Interviewer: This antibody Fv is designed against a YCII-related domain-containing protein from unclassified Euryarchaeota.

The target sequence is: MKKFVYLFIGGTPPADPAESKKVMAAWEAWFGMLGGSLVDMGSILGNRKTVGAPAATKVTGYTVVQAADLKAAVALAKNCPLGPGESLEVLEAMPPQM

The starting design is: VH: QVQLVQSGAEVKKPGSSVKVSCKASGYTFEDYLMHWVRQAPGQGLEWIGYIWPKLDLIEYNQKFKDKATITADESTNTAYMELSSLRSEDTAVYYCARQLPGFDYWGQGTLVTVSS VL: DIQMTQSPSTLSASVGDRVTITCSASSSVIFFHWYQQKPGKAPKLLIYTASNLASGVPARFSGSGSGTEFTLTISSLQPDDFATYYCHQNFKLPTTFGQGTKVEVK

Computed backbone of the complex, before any changes:
Amino acid sequence: MKKFVYLFIGGTPPADPAESKKVMAAWEAWFGMLGGSLVDMGSILGNRKTVGAPAATKVTGYTVVQAADLKAAVALAKNCPLGPGESLEVLEAMPPQM
Amino acid sequence: QVQLVQSGAEVKKPGSSVKVSCKASGYTFEDYLMHWVRQAPGQGLEWIGYIWPKLDLIEYNQKFKDKATITADESTNTAYMELSSLRSEDTAVYYCARQLPGFDYWGQGTLVTVSS
Amino acid sequence: DIQMTQSPSTLSASVGDRVTITCSASSSVIFFHWYQQKPGKAPKLLIYTASNLASGVPARFSGSGSGTEFTLTISSLQPDDFATYYCHQNFKLPTTFGQGTKVEVK
Repeated sequence: MKKFVYLFIGGTPPADPAESKKVMAAWEAWFGMLGGSLVDMGSILGNRKTVGAPAATKVTGYTVVQAADLKAAVALAKNCPLGPGESLEVLEAMPPQM
Repeated sequence: QVQLVQSGAEVKKPGSSVKVSCKASGYTFEDYLMHWVRQAPGQGLEWIGYIWPKLDLIEYNQKFKDKATITADESTNTAYMELSSLRSEDTAVYYCARQLPGFDYWGQGTLVTVSS
Repeated sequence: DIQMTQSPSTLSASVGDRVTITCSASSSVIFFHWYQQKPGKAPKLLIYTASNLASGVPARFSGSGSGTEFTLTISSLQPDDFATYYCHQNFKLPTTFGQGTKVEVK
């Protein structure tokens, strides 16, 4: 099994408490479907500083999964309940190359 | 008012089938997962599976994969669970339940009795 | 599968008692809930996500814990609280319940 990082990009939290509960329920269901593929639930990412060249991408969270290959990792993400303006980039965690 | 109303009690013979309905009202049916949970007499709660009507996404507990068939009809806001090849150990109360964090609303339950 | 183990299985108590029920998960869970069930009735959600009171639930109920250890507390038991209580994880499929804790009259 290979490890993949899901990077969550963008998105706006719901302002309406009722909509927030529906969003939480959808995420609860999706993590349940991941099951044994879930390696690290990850975190919401907040305060940031850049060291080095500026980056334009706003990463707002991450999750780590395991899957046989990139195609399988993308399939696991298919039903992820992304909000408006939110996207998910699927990246393979590669061993350091020598 | 959120309400889940299930079909009435059933008495069935071994080898037959039963289809339990769960009619939802008071919310947008397709936006929420609908779960099925059973409780055998004097026993605890056992999850059967769910349907997410918006996506037609269905998941089963592996124990029930060959026993239960879960469907939904969005035009009538009704979830269904069919149990096949009934045996005496399938005697239980069967609940539908909506998921918001936790299972926040439950149907009244449907007693299915399988008598030999 | 994540096993949920409640303690105690049965608890005898009097009106006014402080009642504590614990639940252990066989591995760490984030989506954890408590339900109350009375004979002949469907379960009723009490606490969602370990510590949040569900709508209409009296303030004498509280939940705490994280990871693998969770606690339901009734600060002053009332006649309406004699029931069976279930813990529930919805973090990993199959979603699973504890075996139940029956709170009965002493």

How does it sit?

Designer: It lies across a target helix, from Lys21 to Met33, and reaches nearby loops. The heavy chain covers much of the helix, with its Asp31 forming a salt bridge to target Lys22. Light His33 and Asn90 hydrogen-bond to target Glu28, and light Phe91 meets target Leu38 and Met41. Numbering is sequential along each chain. All structures and outcomes here are computed, not measured.

Interviewer: What happens with heavy Glu59Gly and Pro101Leu together?

Designer: The pair is expected to enhance affinity and becomes the baseline, our best design so far. Heavy Gly59 gives up the glutamate's contact with target Met33, which heavy Tyr50 now meets. In CDR-H3, Leu101 touches target Lys21, Met24 and Ala25, as proline did, while heavy Leu100 gains Ala25. Removing a charge beside methionine may help, as may a more adaptable loop, but neither substitution is tested alone.

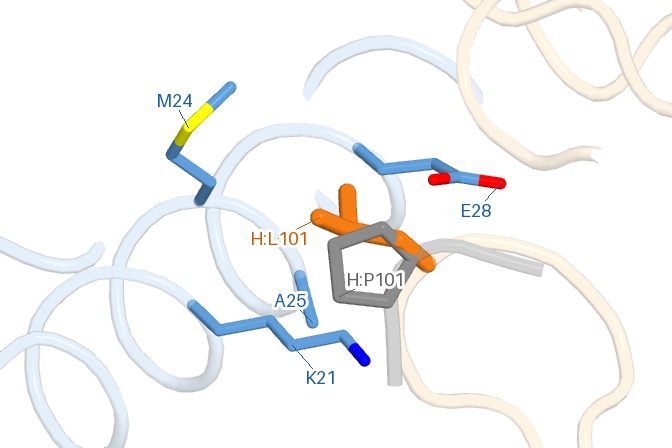
Heavy Pro101Leu, with the old side chain gray, the new one orange, and target Lys21, Met24, Ala25 and Glu28 blue. In every panel, a dashed line is a polar contact in that particular model; the description keeps to bonds found in a majority of the models.

Interviewer: And heavy Leu100Gly, next door?

Designer: It is a predicted gain and carries forward. The leucine lay against target Lys21 and Ala25; glycine only grazes Ala25 and Glu28. Heavy Leu101 loses Ala25 and light Tyr48 loses Lys21, but heavy Gln99 gains target Ala29 and light Phe31 gains Met41. Less bulk may let the antibody settle better against the helix.

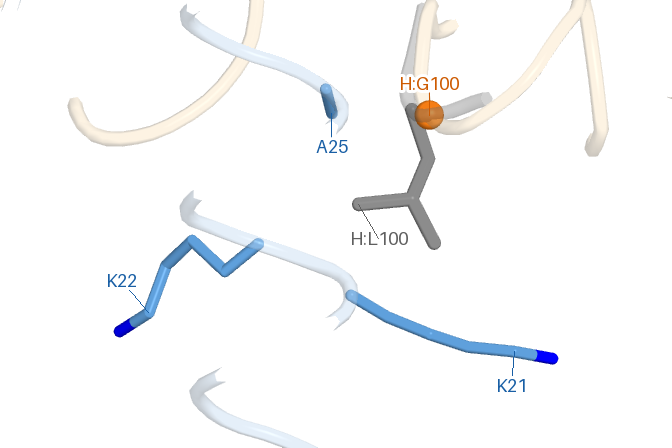
Heavy Leu100Gly beside target Lys21, Lys22 and Ala25.

Interviewer: What about heavy Tyr32Thr with Gly102Leu?

Designer: That mutant comes out far behind in the prediction, with no reliable placement. In the baseline, Tyr32 of CDR-H1 rests against target Lys22, and Gly102 of CDR-H3 brushes Glu28. Losing the ring or crowding the glutamate could each be responsible.

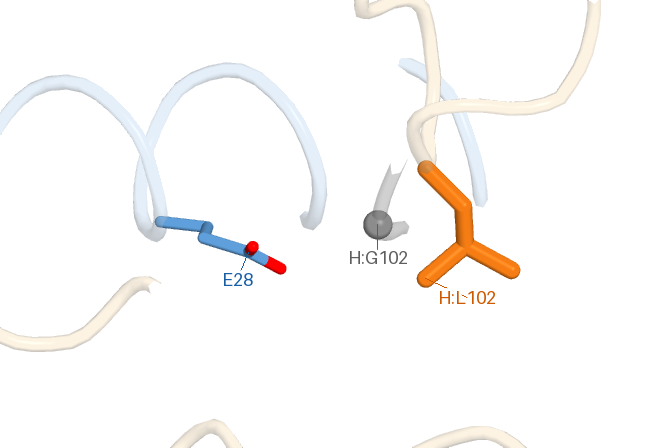
Heavy Gly102Leu overlaid on the baseline pose, near target Glu28.

Interviewer: How does heavy Gln99Tyr fare?

Designer: It is expected to reduce affinity sharply. The CDR-H3 glutamine hydrogen-bonds to the backbone of target Ala25 and touches Ala29, whereas the mutant has no dependable pose. A rigid ring probably cannot reproduce that bond so close to the helix.

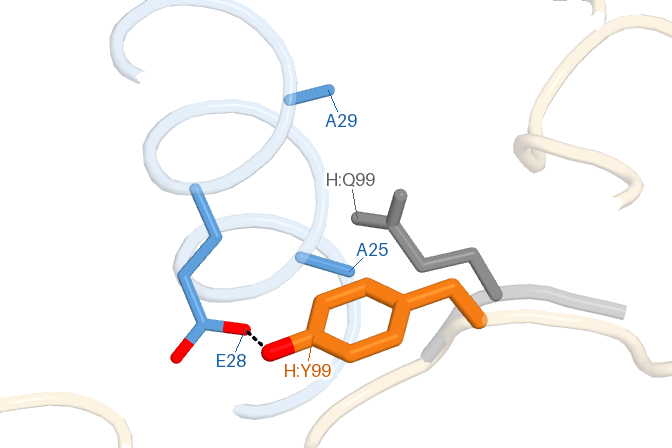
Heavy Gln99Tyr with target Ala25, Glu28 and Ala29.

Interviewer: And light Leu93Ile, in CDR-L3?

Designer: It is a predicted loss. Both residues make a backbone-to-backbone hydrogen bond with target Gly32 and touch Gly32 and Met33, so the contacts don't explain it. Isoleucine branches closer to the backbone, which might fit less comfortably.

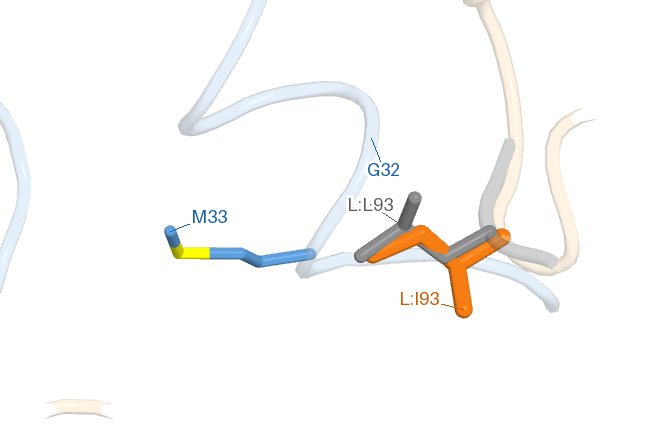
Light Leu93Ile against target Gly32 and Met33.

Interviewer: What does heavy Gly100Arg do?

Designer: It is predicted to be severely damaging. Glycine skims target Ala25 and Glu28; with arginine, the complex is uncertain. Since glycine also beats leucine here, space seems limited, and target Lys21 and Lys22 may repel the added charge.

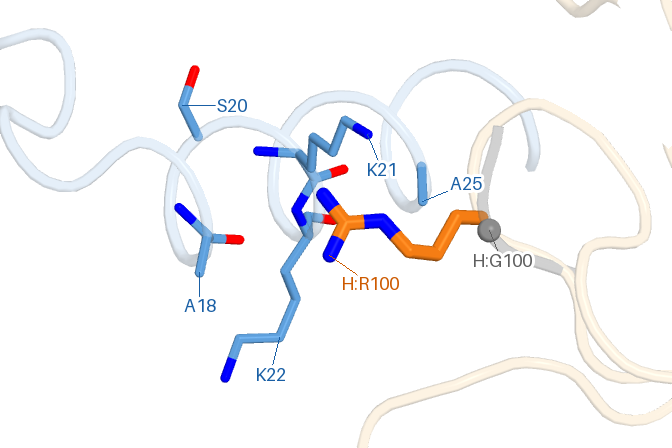
Heavy Gly100Arg superimposed on the baseline pose, near target Lys21, Lys22 and Ala25.

Interviewer: How about light Phe31Tyr, in CDR-L1?

Designer: The predicted loss is large. The phenylalanine nestles against target Glu28, Phe31 and Met41, while tyrosine yields no trustworthy pose. Its extra hydroxyl may lack room or a hydrogen-bond partner in that largely nonpolar spot.

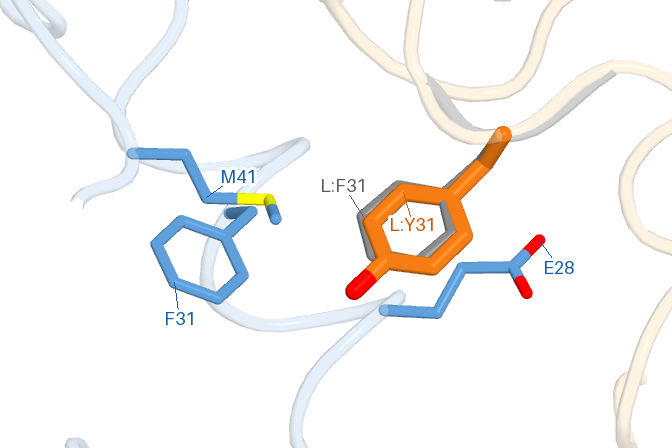
Light Phe31Tyr laid over the baseline pose, with target Glu28, Phe31 and Met41.

Interviewer: And heavy Gln99Arg with light Ile30Leu?

Designer: Together they fall far behind in the prediction, without a convincing arrangement. Heavy Gln99 supplies the bond to target Ala25, and light Ile30 touches target Met41. Given the tyrosine result at heavy 99, I suspect the arginine, but the effects can't be separated.

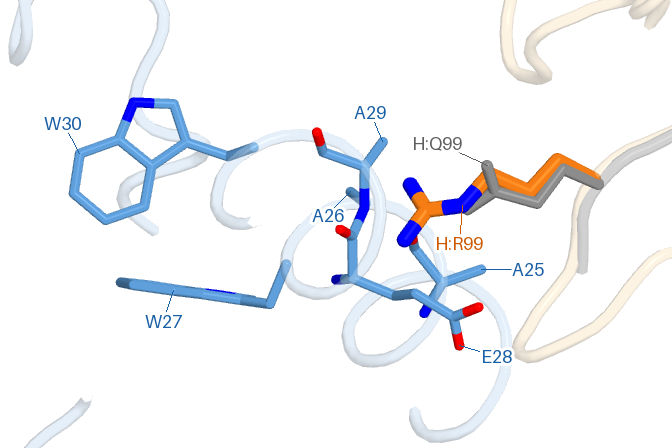
Heavy Gln99Arg overlaid on the baseline pose, beside target Ala25 through Trp30.

Interviewer: What comes of heavy Thr28Asp, in CDR-H1?

Designer: It is predicted to be tolerated, with no real change, so the baseline stays. Threonine has no consistent target contact, while aspartate forms a salt bridge with target Lys22. That lysine already pairs with heavy Asp31, and a second, probably exposed, charge pair may add little.

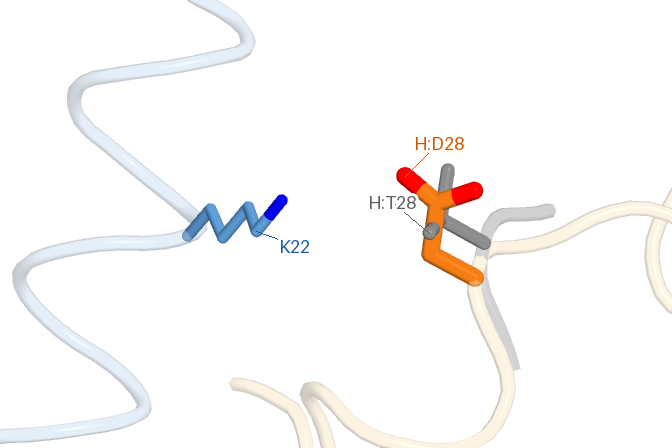
Heavy Thr28Asp beside target Lys22.

Interviewer: And light Ile30Tyr?

Designer: This one is predicted to be advantageous and becomes the baseline. Both side chains contact target Met41, so no new partner accounts for it. Aromatic rings often pair well with methionine's sulfur, and tyrosine may cover it more fully.

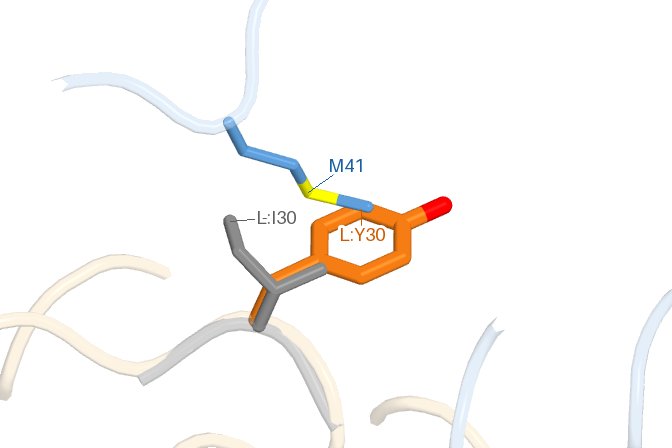
Light Ile30Tyr next to target Met41.

Interviewer: What about heavy Leu55Ile, in CDR-H2?

Designer: Predicted affinity is about the same, and it isn't kept. Leucine leans on target Asn79, which isoleucine scarcely reaches. Heavy Trp52 picks up Asn79 while losing target Ala26, so the shifts may roughly cancel.

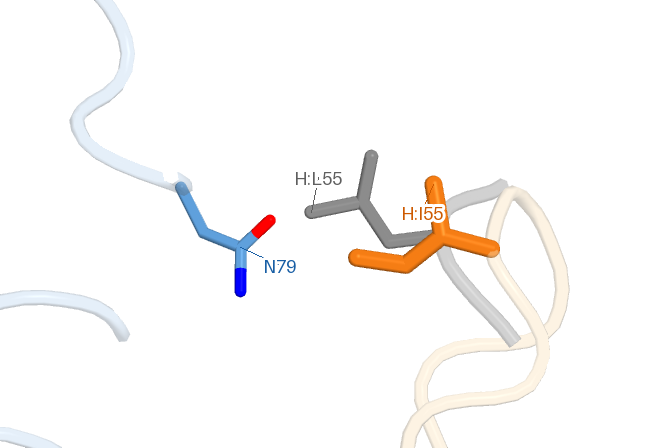
Heavy Leu55Ile near target Asn79.

Interviewer: How does light Tyr30Arg compare?

Designer: It is expected to reduce affinity greatly. Tyrosine lies against target Met41, but the arginine mutant cannot be placed with confidence. Isoleucine and tyrosine both offer nonpolar surface there, and a flexible, charged side chain is probably a poor replacement.

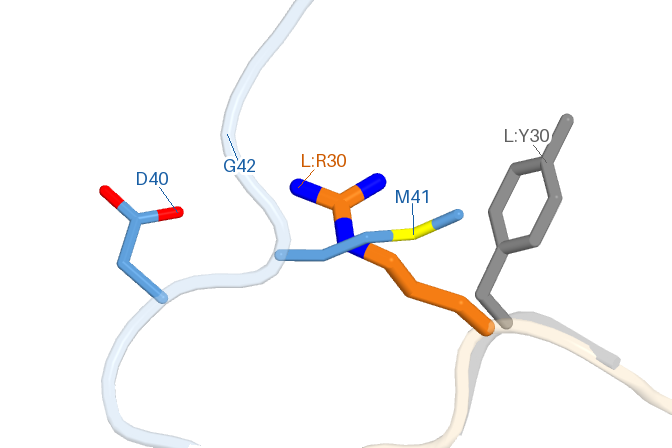
Light Tyr30Arg superimposed on the baseline pose, with target Asp40, Met41 and Gly42.

Interviewer: And heavy Tyr32Lys with Gly102Lys?

Designer: The prediction puts them far behind, with no reliable pose. In this baseline, heavy Tyr32 touches target Lys22, and heavy Gly102 hydrogen-bonds through its backbone to target Glu28. Lysine at 32 could face a like charge, and at 102 could disrupt a close approach. Again, the two positions change together, so either may be the cause.

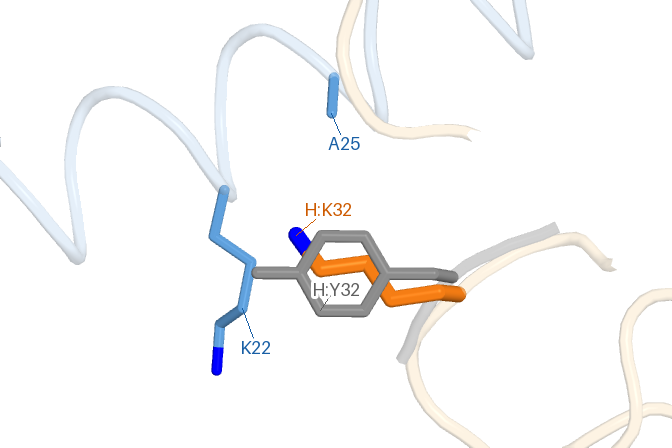
Heavy Tyr32Lys laid over the baseline pose, near target Lys22 and Ala25.

Interviewer: What happens with heavy Trp52Phe, in CDR-H2?

Designer: It comes out level in the prediction and isn't adopted. Tryptophan spans target Ala26, Ala29 and Met33, while phenylalanine only brushes Met33. Heavy Leu101 regains target Ala25, which may compensate, though the contacts don't fully explain the tolerance.

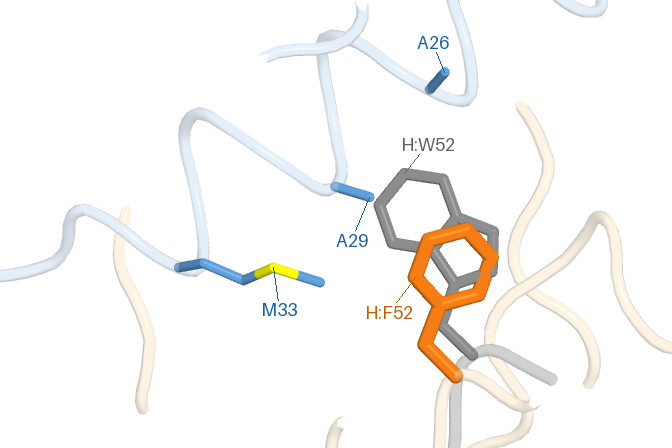
Heavy Trp52Phe with target Ala26, Ala29 and Met33.

Interviewer: And light Asn90Asp, in CDR-L3?

Designer: That is a heavy predicted loss. Asparagine touches target Glu28 and hydrogen-bonds to it; aspartate leaves the pose unresolved. The shape is similar, but a hydrogen-bond donor becomes a negative charge that likely repels the glutamate.

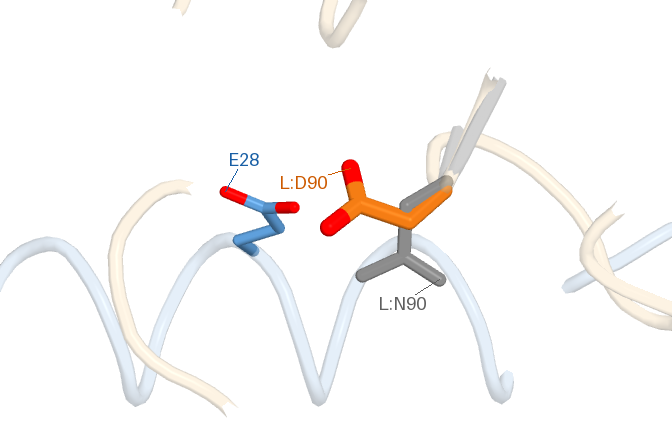
Light Asn90Asp overlaid on the baseline pose, beside target Glu28.

Interviewer: What about light Phe31Leu?

Designer: It is predicted to be very damaging. Leucine keeps the contact with target Glu28 but loses target Phe31 and Met41. With tyrosine also faring badly, this spot seems to need phenylalanine's reach without an added hydroxyl.

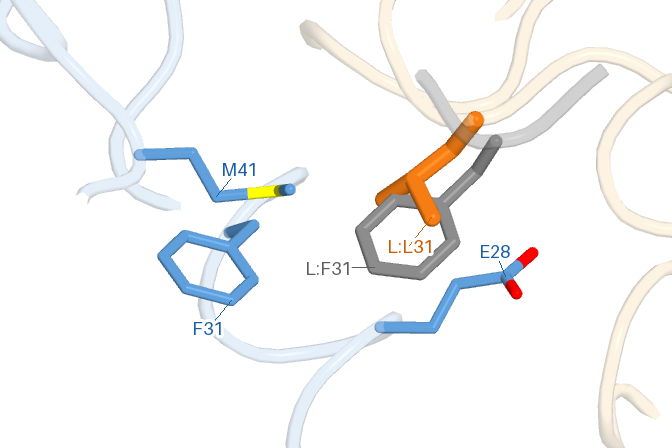
Light Phe31Leu with target Glu28, Phe31 and Met41.

Interviewer: Which design is best overall?

Designer: The one carrying heavy Glu59Gly, Leu100Gly and Pro101Leu, plus light Ile30Tyr. It comes out far ahead of the start in the prediction, with a confidently modelled interface.

Its sequence is: VH: QVQLVQSGAEVKKPGSSVKVSCKASGYTFEDYLMHWVRQAPGQGLEWIGYIWPKLDLIGYNQKFKDKATITADESTNTAYMELSSLRSEDTAVYYCARQGLGFDYWGQGTLVTVSS VL: DIQMTQSPSTLSASVGDRVTITCSASSSVYFFHWYQQKPGKAPKLLIYTASNLASGVPARFSGSGSGTEFTLTISSLQPDDFATYYCHQNFKLPTTFGQGTKVEVK

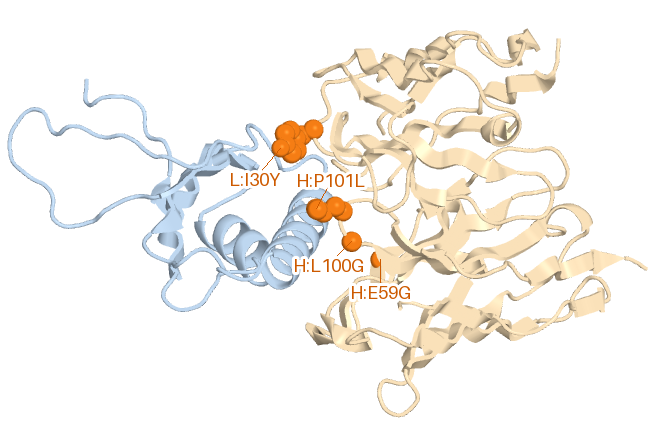
The whole final complex, with the target pale blue, the antibody pale orange, and side chains differing from the start as orange spheres.

Interviewer: So what does this target want from a binder?

Designer: The predictions favor a close approach to the helix, with glycine at heavy 100 and glutamine at heavy 99 bonding to the backbone of target Ala25. Target Glu28 is best met by neutral hydrogen-bond partners: light His33, light Asn90 and the backbone of heavy Gly102. Target Met41 suits aromatic neighbors, tyrosine at light 30 and phenylalanine at light 31, while leucine beats isoleucine at light 93, beside target Gly32 and Met33. Heavy Asp31 and Tyr32 hold target Lys22, where another acid adds little. Heavy 52 and 55 accept conservative swaps.

The predictions argue against bulky replacements at heavy 99 and 100, arginine at light 30, a negative charge at light 90, and changing heavy Tyr32 and Gly102 together.